# Designing an antibody Fv against a putative bacterial transcriptional regulator

Target sequence (residues written without a prefix): MIKCHLSRLMGERKLKIIDVARGSGVPRHMVAKLYYETAKRIDLETIDRLCRFFNCQVGDLFEYIPEKHTDKQDETNQR

Starting Fv (heavy chain H: and light chain L:, each numbered sequentially): VH: EVKLEESGGGLVQPGGSMKLSCVASGIPFEFQGLSWVRQSPEKGLEWVAEIKSKPQDYATHYAASVKGRFTISRDDSKSSVYLQMNNLRPEDTGIYYCTTGGGGINTLGYWGQGTSLTVSS VL: DIVLTQSPASLAVSLGQRATISCRASESVKKGNINRMNWFQQRPGQPPKLLIYAASRLFSGVPARFSGSGSGTDFSLNIHPMEEDDTAMYFCQQSYKLPLTFGGGTKLEIK

A model of the two together, with the target as the first chain:
Amino acid sequence: MIKCHLSRLMGERKLKIIDVARGSGVPRHMVAKLYYETAKRIDLETIDRLCRFFNCQVGDLFEYIPEKHTDKQDETNQR
Amino acid sequence: EVKLEESGGGLVQPGGSMKLSCVASGIPFEFQGLSWVRQSPEKGLEWVAEIKSKPQDYATHYAASVKGRFTISRDDSKSSVYLQMNNLRPEDTGIYYCTTGGGGINTLGYWGQGTSLTVSS
Amino acid sequence: DIVLTQSPASLAVSLGQRATISCRASESVKKGNINRMNWFQQRPGQPPKLLIYAASRLFSGVPARFSGSGSGTDFSLNIHPMEEDDTAMYFCQQSYKLPLTFGGGTKLEIK
Repeated sequence: MIKCHLSRLMGERKLKIIDVARGSGVPRHMVAKLYYETAKRIDLETIDRLCRFFNCQVGDLFEYIPEKHTDKQDETNQR
Repeated sequence: EVKLEESGGGLVQPGGSMKLSCVASGIPFEFQGLSWVRQSPEKGLEWVAEIKSKPQDYATHYAASVKGRFTISRDDSKSSVYLQMNNLRPEDTGIYYCTTGGGGINTLGYWGQGTSLTVSS
Repeated sequence: DIVLTQSPASLAVSLGQRATISCRASESVKKGNINRMNWFQQRPGQPPKLLIYAASRLFSGVPARFSGSGSGTDFSLNIHPMEEDDTAMYFCQQSYKLPLTFGGGTKLEIK
């Protein structure tokens, strides 16, 4: 499965959804979907804008977790 | 394109004061943490101070060697960060760099060209 | 304070060969699953430039011939193949806790 780490990156800087939307130019509703982990599709442009805003790589936003390592314990989810 | 430009360095006598400025462009400044890092032949690269962004209440932190003498501040409307340096000592001599956050917590991603400070009689 | 010890202090490498620079931290810089170790390049007369963050992640615009590895206290920067423009000082830097600290540097040059 693919884990989205946007909420963790935001928590490290205490950023709100509106702050990321304003700073990155990504629509607020898309930031919210990524924050609450309800998005199933994402544009490459959205990934680009988030990486520029956080000054990070795609691998910092998204992590592939093989099924053998997807226990019920969620190590990276902050709330 | 990210650009940081420091100014305000120069020659100052021990016990004197100096204020450094740094203007940033090409970044979402109001959401970035800022730091000052200095470099000298004797001590190498040395982190001096940081100031967090508004979501973190503009919290400040200082290296022990400058605490009580230096004050970091920022003006988000001018995309600027400042370093007020009081009671300067010869060991404060060096090149002072303005930096922003990078990829990851407390990473120093972008750097200015630096401004030179010499504290000498 | 976390002390970072780089080795070697100086290194000469032939064009096209591999350069390896080591950094040892006086205590672990790993928080959770993330190693808080970074690598910088500084060419003469220029500011430091971030190459690698989180031990192994390439910063924006950095060529893939740079790579980082290690965990906990022991870290390495690799440059392969070595190119003319790679002549510089290299520094490790930890972002695990304040004060942020740097290694003493490694001078890399063409043999």

All structures and outcomes described here are computed predictions rather than laboratory measurements.

## Step 1

What does H:Q32K, in CDR-H1, do to the starting design?

Result: The predicted effect is negative. H:Q32 only grazes target R13 and F53, and with lysine in its place the complex has no reliable pose. An added positive charge near R13 could be unwelcome, but there are no new contacts to test that idea against. The starting design stays.

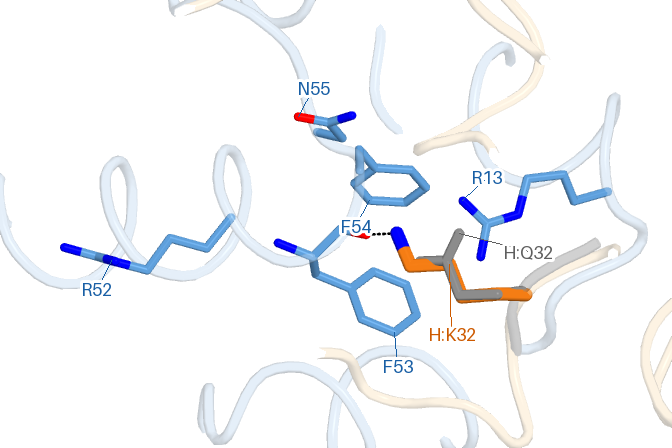
H:Q32K near target R13, F53 and N55, with the old side chain gray, the new one orange and target residues blue. These views use one predicted model apiece and draw its polar contacts as dashes; a bond that most other predictions lack is treated as absent in the text.

## Step 2

How does the design fare with H:P28N in CDR-H1, plus H:G103S and H:I105L in CDR-H3?

Result: Together they have a negative predicted effect, and no dependable pose emerges. H:P28 rests against target F53, while H:G103 has no lasting contact and H:I105 just brushes E12. Trading a nonpolar ring for a polar amide may suit F53 poorly, though any of the three mutations could be responsible.

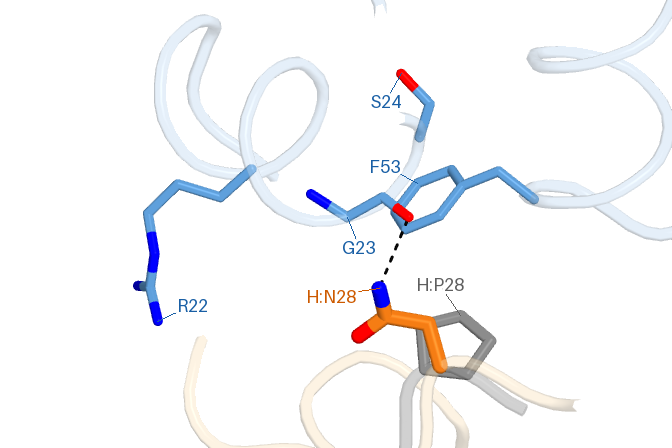
H:P28N beside target G23, S24 and F53.

## Step 3

What happens when CDR-H2 receives H:P55A?

Result: The predicted effect is positive. The proline packs against target K14 and L15, whereas alanine only skims R13, K14 and L15. The gains appear elsewhere: H:F31 now reaches R22, and L:I34 packs against R8. Removing the rigid ring may let the Fv settle more comfortably across the whole site. H:P55A is carried forward in the best design so far.

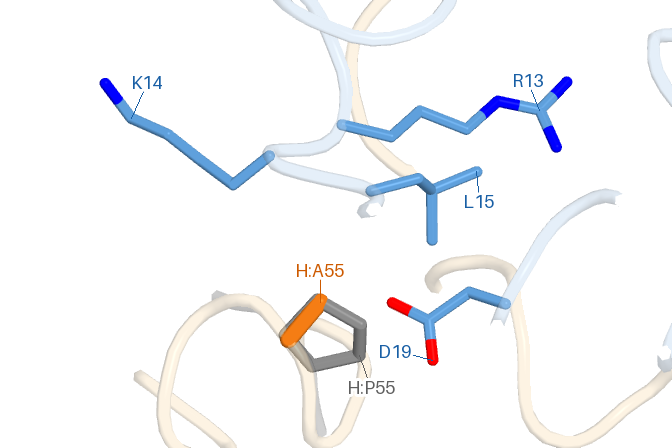
H:P55A next to target R13, K14 and L15.

## Step 4

What comes of combining H:P28F and H:F31L in CDR-H1 with L:S60T in CDR-L2?

Result: A large negative effect is predicted, with no trustworthy placement of the Fv. In the best design so far, H:F31 lies across target L15, D19, R22, G23 and F53, and H:P28 also meets F53. Leucine is hydrophobic but lacks the broad, flat face of phenylalanine, and a bulky ring at H:28 may crowd the same patch. L:S60 has only slight contact with Q57, although its mutation cannot be cleared of blame.

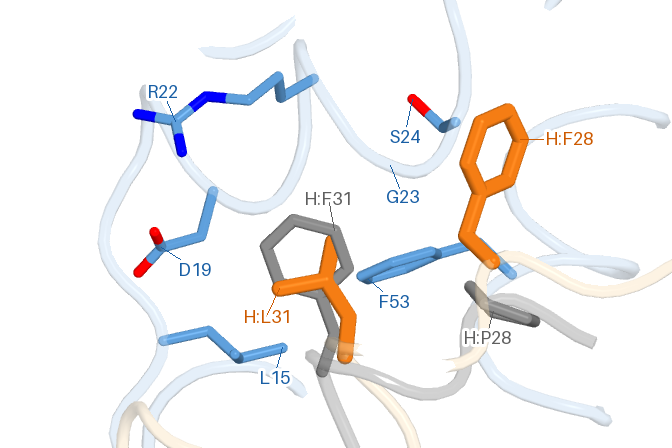
H:F31L and H:P28F with target L15, D19, R22, G23 and F53.

## Step 5

How do H:P28V and H:F31L perform alongside H:G102L in CDR-H3?

Result: The predicted effect is strongly negative, and the pose is again uncertain. Valine is much closer to proline in size, so bulk at H:28 is unlikely to explain both this step and the previous one. The shared loss of the H:F31 ring is a plausible cause. However, H:G102 sits at the edge of target R13, where a leucine might not fit either.

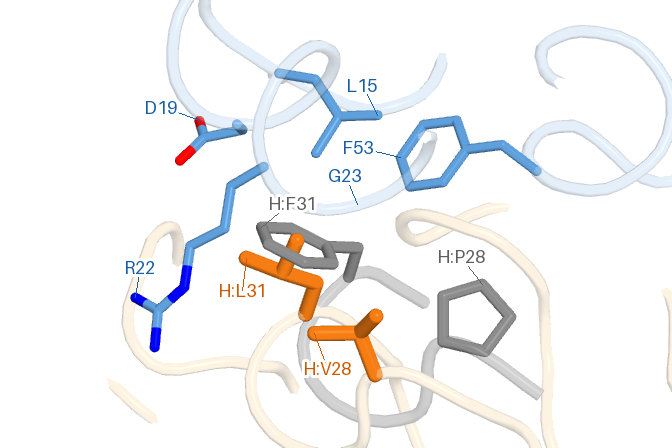
H:F31L and H:P28V facing target L15, G23 and F53.

## Step 6

What is the effect of H:N106R in CDR-H3?

Result: It is predicted to be negative. H:N106 hydrogen-bonds to the backbone of target N55. Arginine bonds to the backbones of both F54 and N55 and packs against N55 and C56. Elsewhere, though, R22 loses both its salt bridge with H:E30 and its packing with H:F31. The longer side chain may shift the Fv, buying local contacts at the expense of those in CDR-H1.

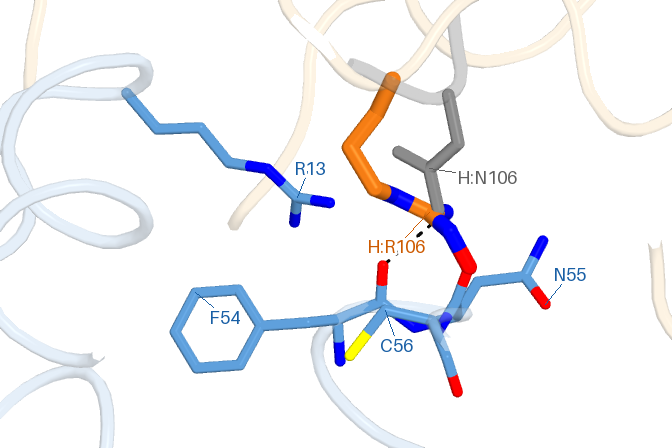
H:N106R near target F54, N55 and C56.

## Step 7

Where do H:G109Y in CDR-H3, L:R36S in CDR-L1 and L:L58I in CDR-L2 take the design?

Result: The prediction for this set is negative. H:Y109 packs against target N55, which the glycine hardly reaches, but neighbouring H:Y110 loses its hydrogen bond and packing there. The two rings may compete for one spot. Serine gives up the salt bridge from L:R36 to E12, and L:I34 loses its packing on R8. L:I58 keeps the hydrogen bond to Q57, as expected for a bond made through the binder's backbone.

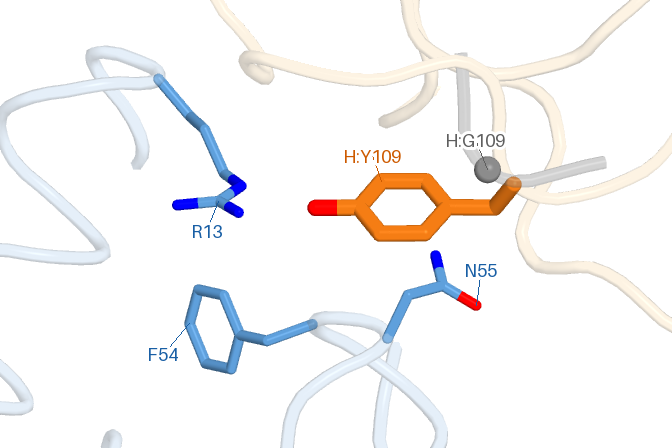
H:G109Y beside target R13, F54 and N55.

## Step 8

What follows from H:P28I together with the framework mutation L:Y53H and L:S60N in CDR-L2?

Result: The predicted effect is large and negative, and the Fv cannot be placed with confidence. L:Y53 hydrogen-bonds to target D60 and to the backbone of Q57, and it also packs against D60. Histidine is shorter and may fall short of those partners. The proline against F53 and the serine near Q57 change too, so the cause remains unresolved.

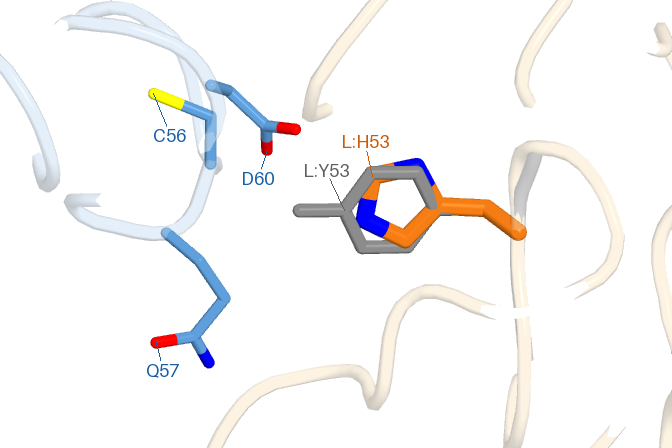
L:Y53H near target C56, Q57 and D60, with the variant laid onto the earlier design's pose.

## Step 9

How does L:F59W, in CDR-L2, do on its own?

Result: Its predicted effect is negative. Tryptophan packs against target N55 just as phenylalanine does, so the larger ring finds no new partner. Meanwhile, L:I34 loses its packing on R8. A small shift of the light chain could account for this, but the contacts explain little more.

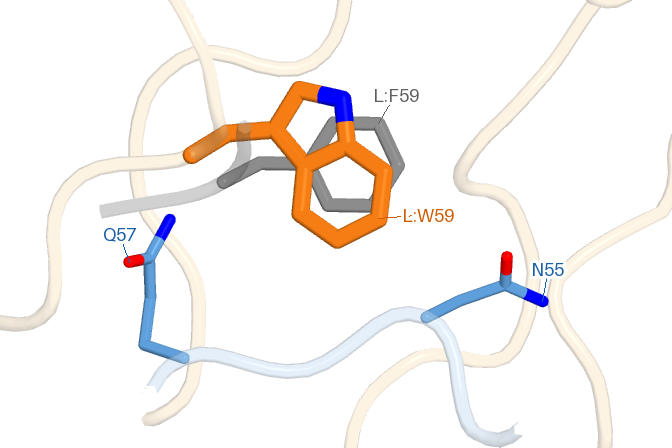
L:F59W with target N55 and Q57.

## Step 10

What does H:Q32K do now that the design carries H:P55A?

Result: Once more the predicted effect is negative. Where glutamine only grazes target R13, lysine hydrogen-bonds to the backbone of F53, and H:P28 gains packing against G23. In exchange, H:Y110 loses both its hydrogen bond and its packing with N55, and L:I34 loses R8. In this setting, the new bond seems to cost more elsewhere than it brings.

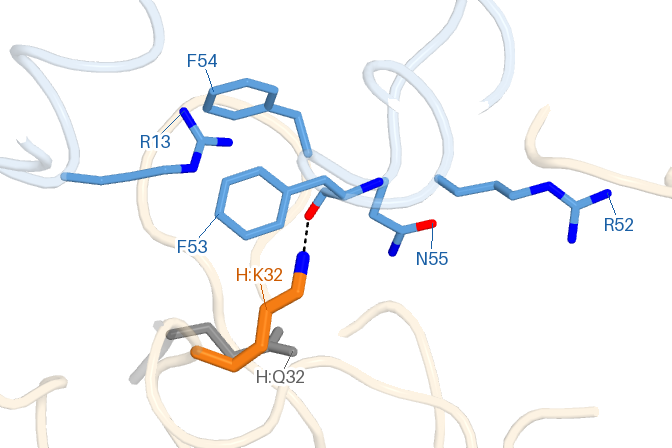
H:Q32K among target R13, R52, F53 and N55.

## Step 11

What is the outcome of H:F31M, L:R36Y and L:Y53P together?

Result: The effect is predicted to be strongly negative, with no credible pose. Three separate contact points change at once. Methionine replaces the ring on the target's L15 and F53 patch, tyrosine removes the charge that pairs with E12, and proline has no hydroxyl to offer Q57 or D60. Each loss could matter, and their shares cannot be separated.

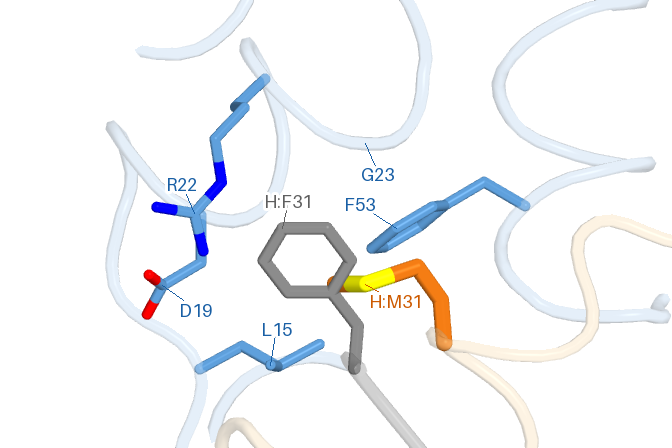
H:F31M against target L15, D19, R22, G23 and F53.

## Step 12

How does the Fv respond to H:S53P and H:A55I in CDR-H2, with L:L58A in CDR-L2?

Result: A large negative effect is predicted, and the pose becomes unreliable. H:S53 lightly touches target R13, and H:A55 skims R13, K14 and L15. A proline and a branched side chain may stiffen or crowd this loop, which would fit the benefit of alanine in step 3. L:L58 bonds to Q57 through its backbone, which alanine retains, though the leucine side chain might help hold it in position.

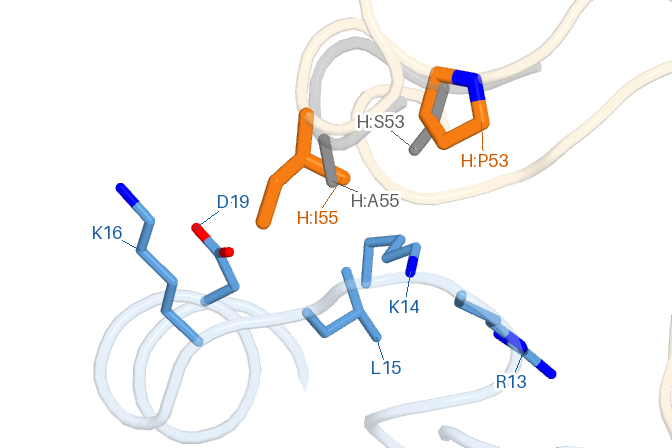
H:A55I and H:S53P near target R13, K14 and L15, with the variant laid onto the earlier design's pose.

## Step 13

What does H:N106V do in CDR-H3?

Result: Valine has a negative predicted effect. It cannot reproduce the asparagine side chain's hydrogen bond to the backbone of target N55, and it makes only glancing contact with that residue. Taken with step 6, this suggests that the position prefers a compact polar side chain to either a nonpolar one or a long, charged one.

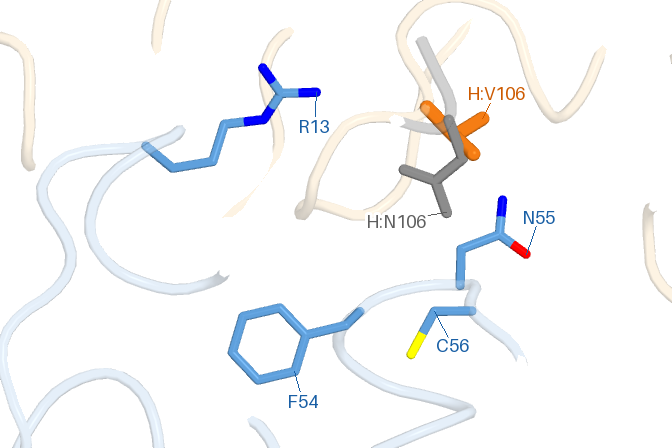
H:N106V beside target F54, N55 and C56.

## Step 14

What happens with H:G101E in CDR-H3, L:G32D in CDR-L1 and L:F59W in CDR-L2?

Result: The combined predicted effect is positive. Neither glycine has a lasting target contact. H:E101 now forms a salt bridge with R13 and hydrogen-bonds to N55 through its own backbone. H:G103 gains a backbone-to-backbone bond with N55, and H:N106 bonds to the backbone of E12, while H:Y110 loses its hydrogen bond to N55.

L:D32 sits near the like-charged E12, and L:W59, unfavorable alone in step 9, still packs against N55. The glutamate therefore looks the likeliest contributor, although it is not tested alone. All three mutations enter the best design so far.

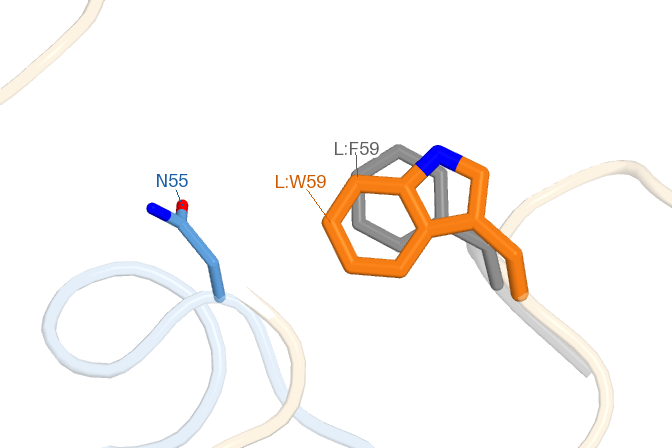
L:F59W next to target N55.

## Step 15

How do H:F31I, H:E101L and L:Y53R fare as a set?

Result: Their predicted effect is strongly negative, and no convincing pose remains. Isoleucine removes the aromatic face that covers target L15 and F53, and leucine cannot form the salt bridge with R13. Arginine could in principle pair with D60, but it lacks the tyrosine ring that packs there, and L:R57 already supplies a positive charge. No single mutation can be singled out.

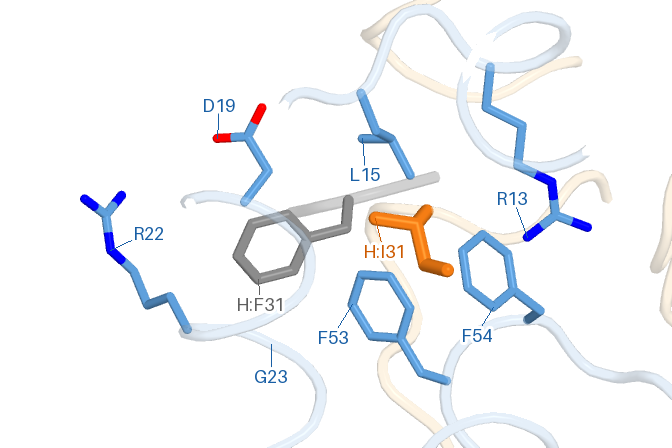
H:F31I with target L15, D19, R22, G23 and F53.

## Step 16

What does H:S53W bring to CDR-H2?

Result: The predicted effect is negative. Serine scarcely touches target R13, whereas tryptophan hydrogen-bonds to its backbone and packs against R13, L15 and D19. No contact is lost elsewhere, so the contacts do not explain the outcome. A fuller interface is not necessarily a more favorable one.

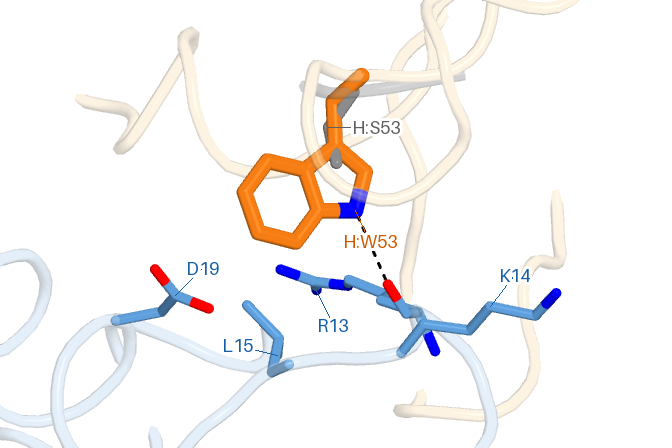
H:S53W near target R13, L15 and D19.

## Step 17

What comes of H:Q32K when joined by H:Y110F in CDR-H3 and L:I34Y in CDR-L1?

Result: For this trio the predicted effect is positive. L:Y34 keeps the isoleucine's packing against target R8 and adds a hydrogen bond to it. H:K32 bonds to the backbone of F53, where glutamine only brushes R13 and N55. H:F110 packs against N55 like the tyrosine, whose hydrogen bond there is already gone. H:I105 gains packing on E12 and R13, L:W59 moves from N55 to Q57, and H:N106 loses its bond to E12.

H:Q32K is unfavorable alone in steps 1 and 10. The nearby charge of H:E101 may now accommodate it, or the other mutations may outweigh its cost. All three are carried forward.

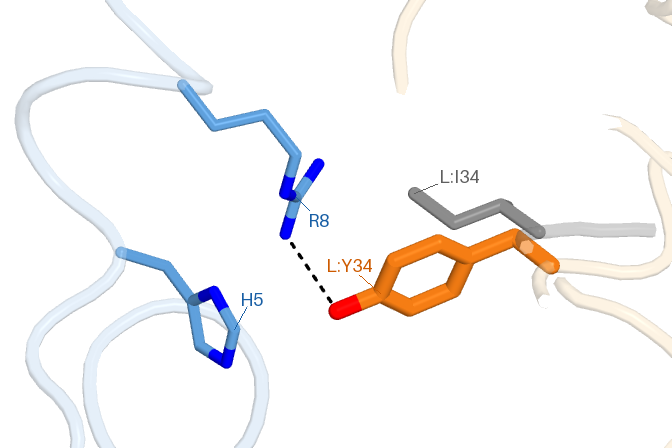
L:I34Y beside target H5 and R8.

## Step 18

What is the effect of H:E30G in CDR-H1, L:Y53L in the framework and L:R57K in CDR-L2?

Result: The prediction is a large negative effect. Glycine gives up the salt bridge with target R22. Leucine makes no lasting contact, whereas L:Y53 hydrogen-bonds to Q57 and D60 and packs against D60. L:K57 preserves the salt bridge with D60, so the other two mutations are the likelier causes. Further away, H:E101 loses its backbone bond to N55 and L:Y34 loses both its interactions with R8.

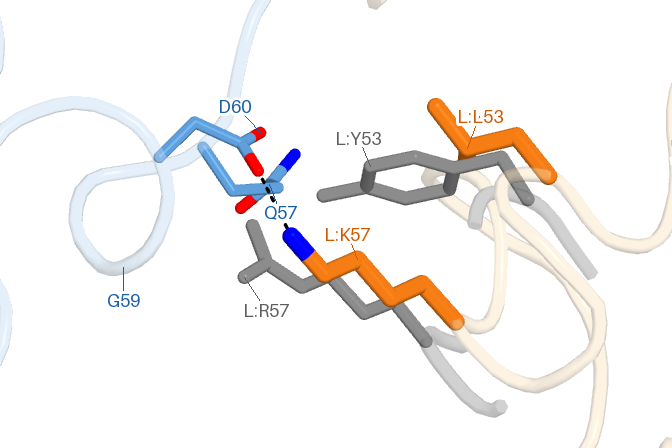
L:R57K and L:Y53L near target Q57, G59 and D60.

## The resulting design

The best design overall comes from step 17: VH: EVKLEESGGGLVQPGGSMKLSCVASGIPFEFKGLSWVRQSPEKGLEWVAEIKSKAQDYATHYAASVKGRFTISRDDSKSSVYLQMNNLRPEDTGIYYCTTEGGGINTLGFWGQGTSLTVSS VL: DIVLTQSPASLAVSLGQRATISCRASESVKKDNYNRMNWFQQRPGQPPKLLIYAASRLWSGVPARFSGSGSGTDFSLNIHPMEEDDTAMYFCQQSYKLPLTFGGGTKLEIK

It carries H:Q32K, H:P55A, H:G101E, H:Y110F, L:G32D, L:I34Y and L:F59W. Relative to the start, their predicted effect is large and positive, and the interface is modelled with confidence.

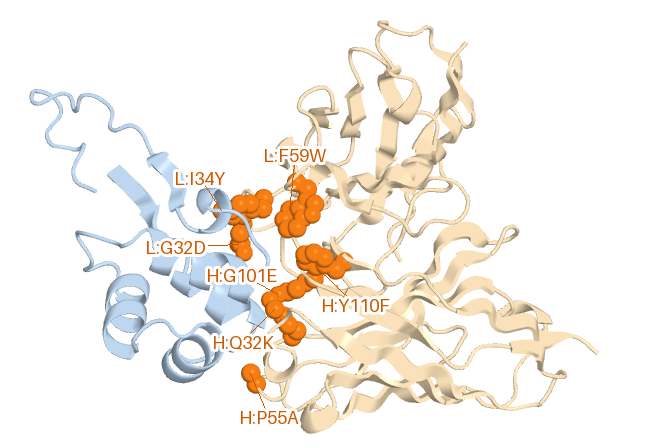
The whole final complex, with the target pale blue, the binder pale orange and side chains that differ from the start as orange spheres.

## What this target wants from a binder

The predictions favor two aromatic anchors. H:F31, flanked by H:P28, covers the patch formed by target L15, D19, R22, G23 and F53. L:Y53 offers both a ring and a hydroxyl at Q57 and D60. Every variant replacing either anchor has a large negative predicted effect, though each also carries other mutations.

Around these anchors, the predictions favor complementary charges: glutamates at H:30 and H:101 for target R22 and R13, and positive side chains at L:36 and L:57 for E12 and D60. Tyrosine at L:34 suits R8. Target N55 takes backbone hydrogen bonds from CDR-H3 and an aromatic ring at H:110, while Q57 meets the backbone of L:L58 and the ring of L:W59.

They also favor small side chains at H:53 and H:55, and asparagine over arginine or valine at H:106. The changes to avoid are those that strip an anchor or a salt bridge, or that add bulk for local contacts while loosening others. H:Q32K and L:F59W appear in favorable designs only alongside other mutations, so neither should be assumed to help alone.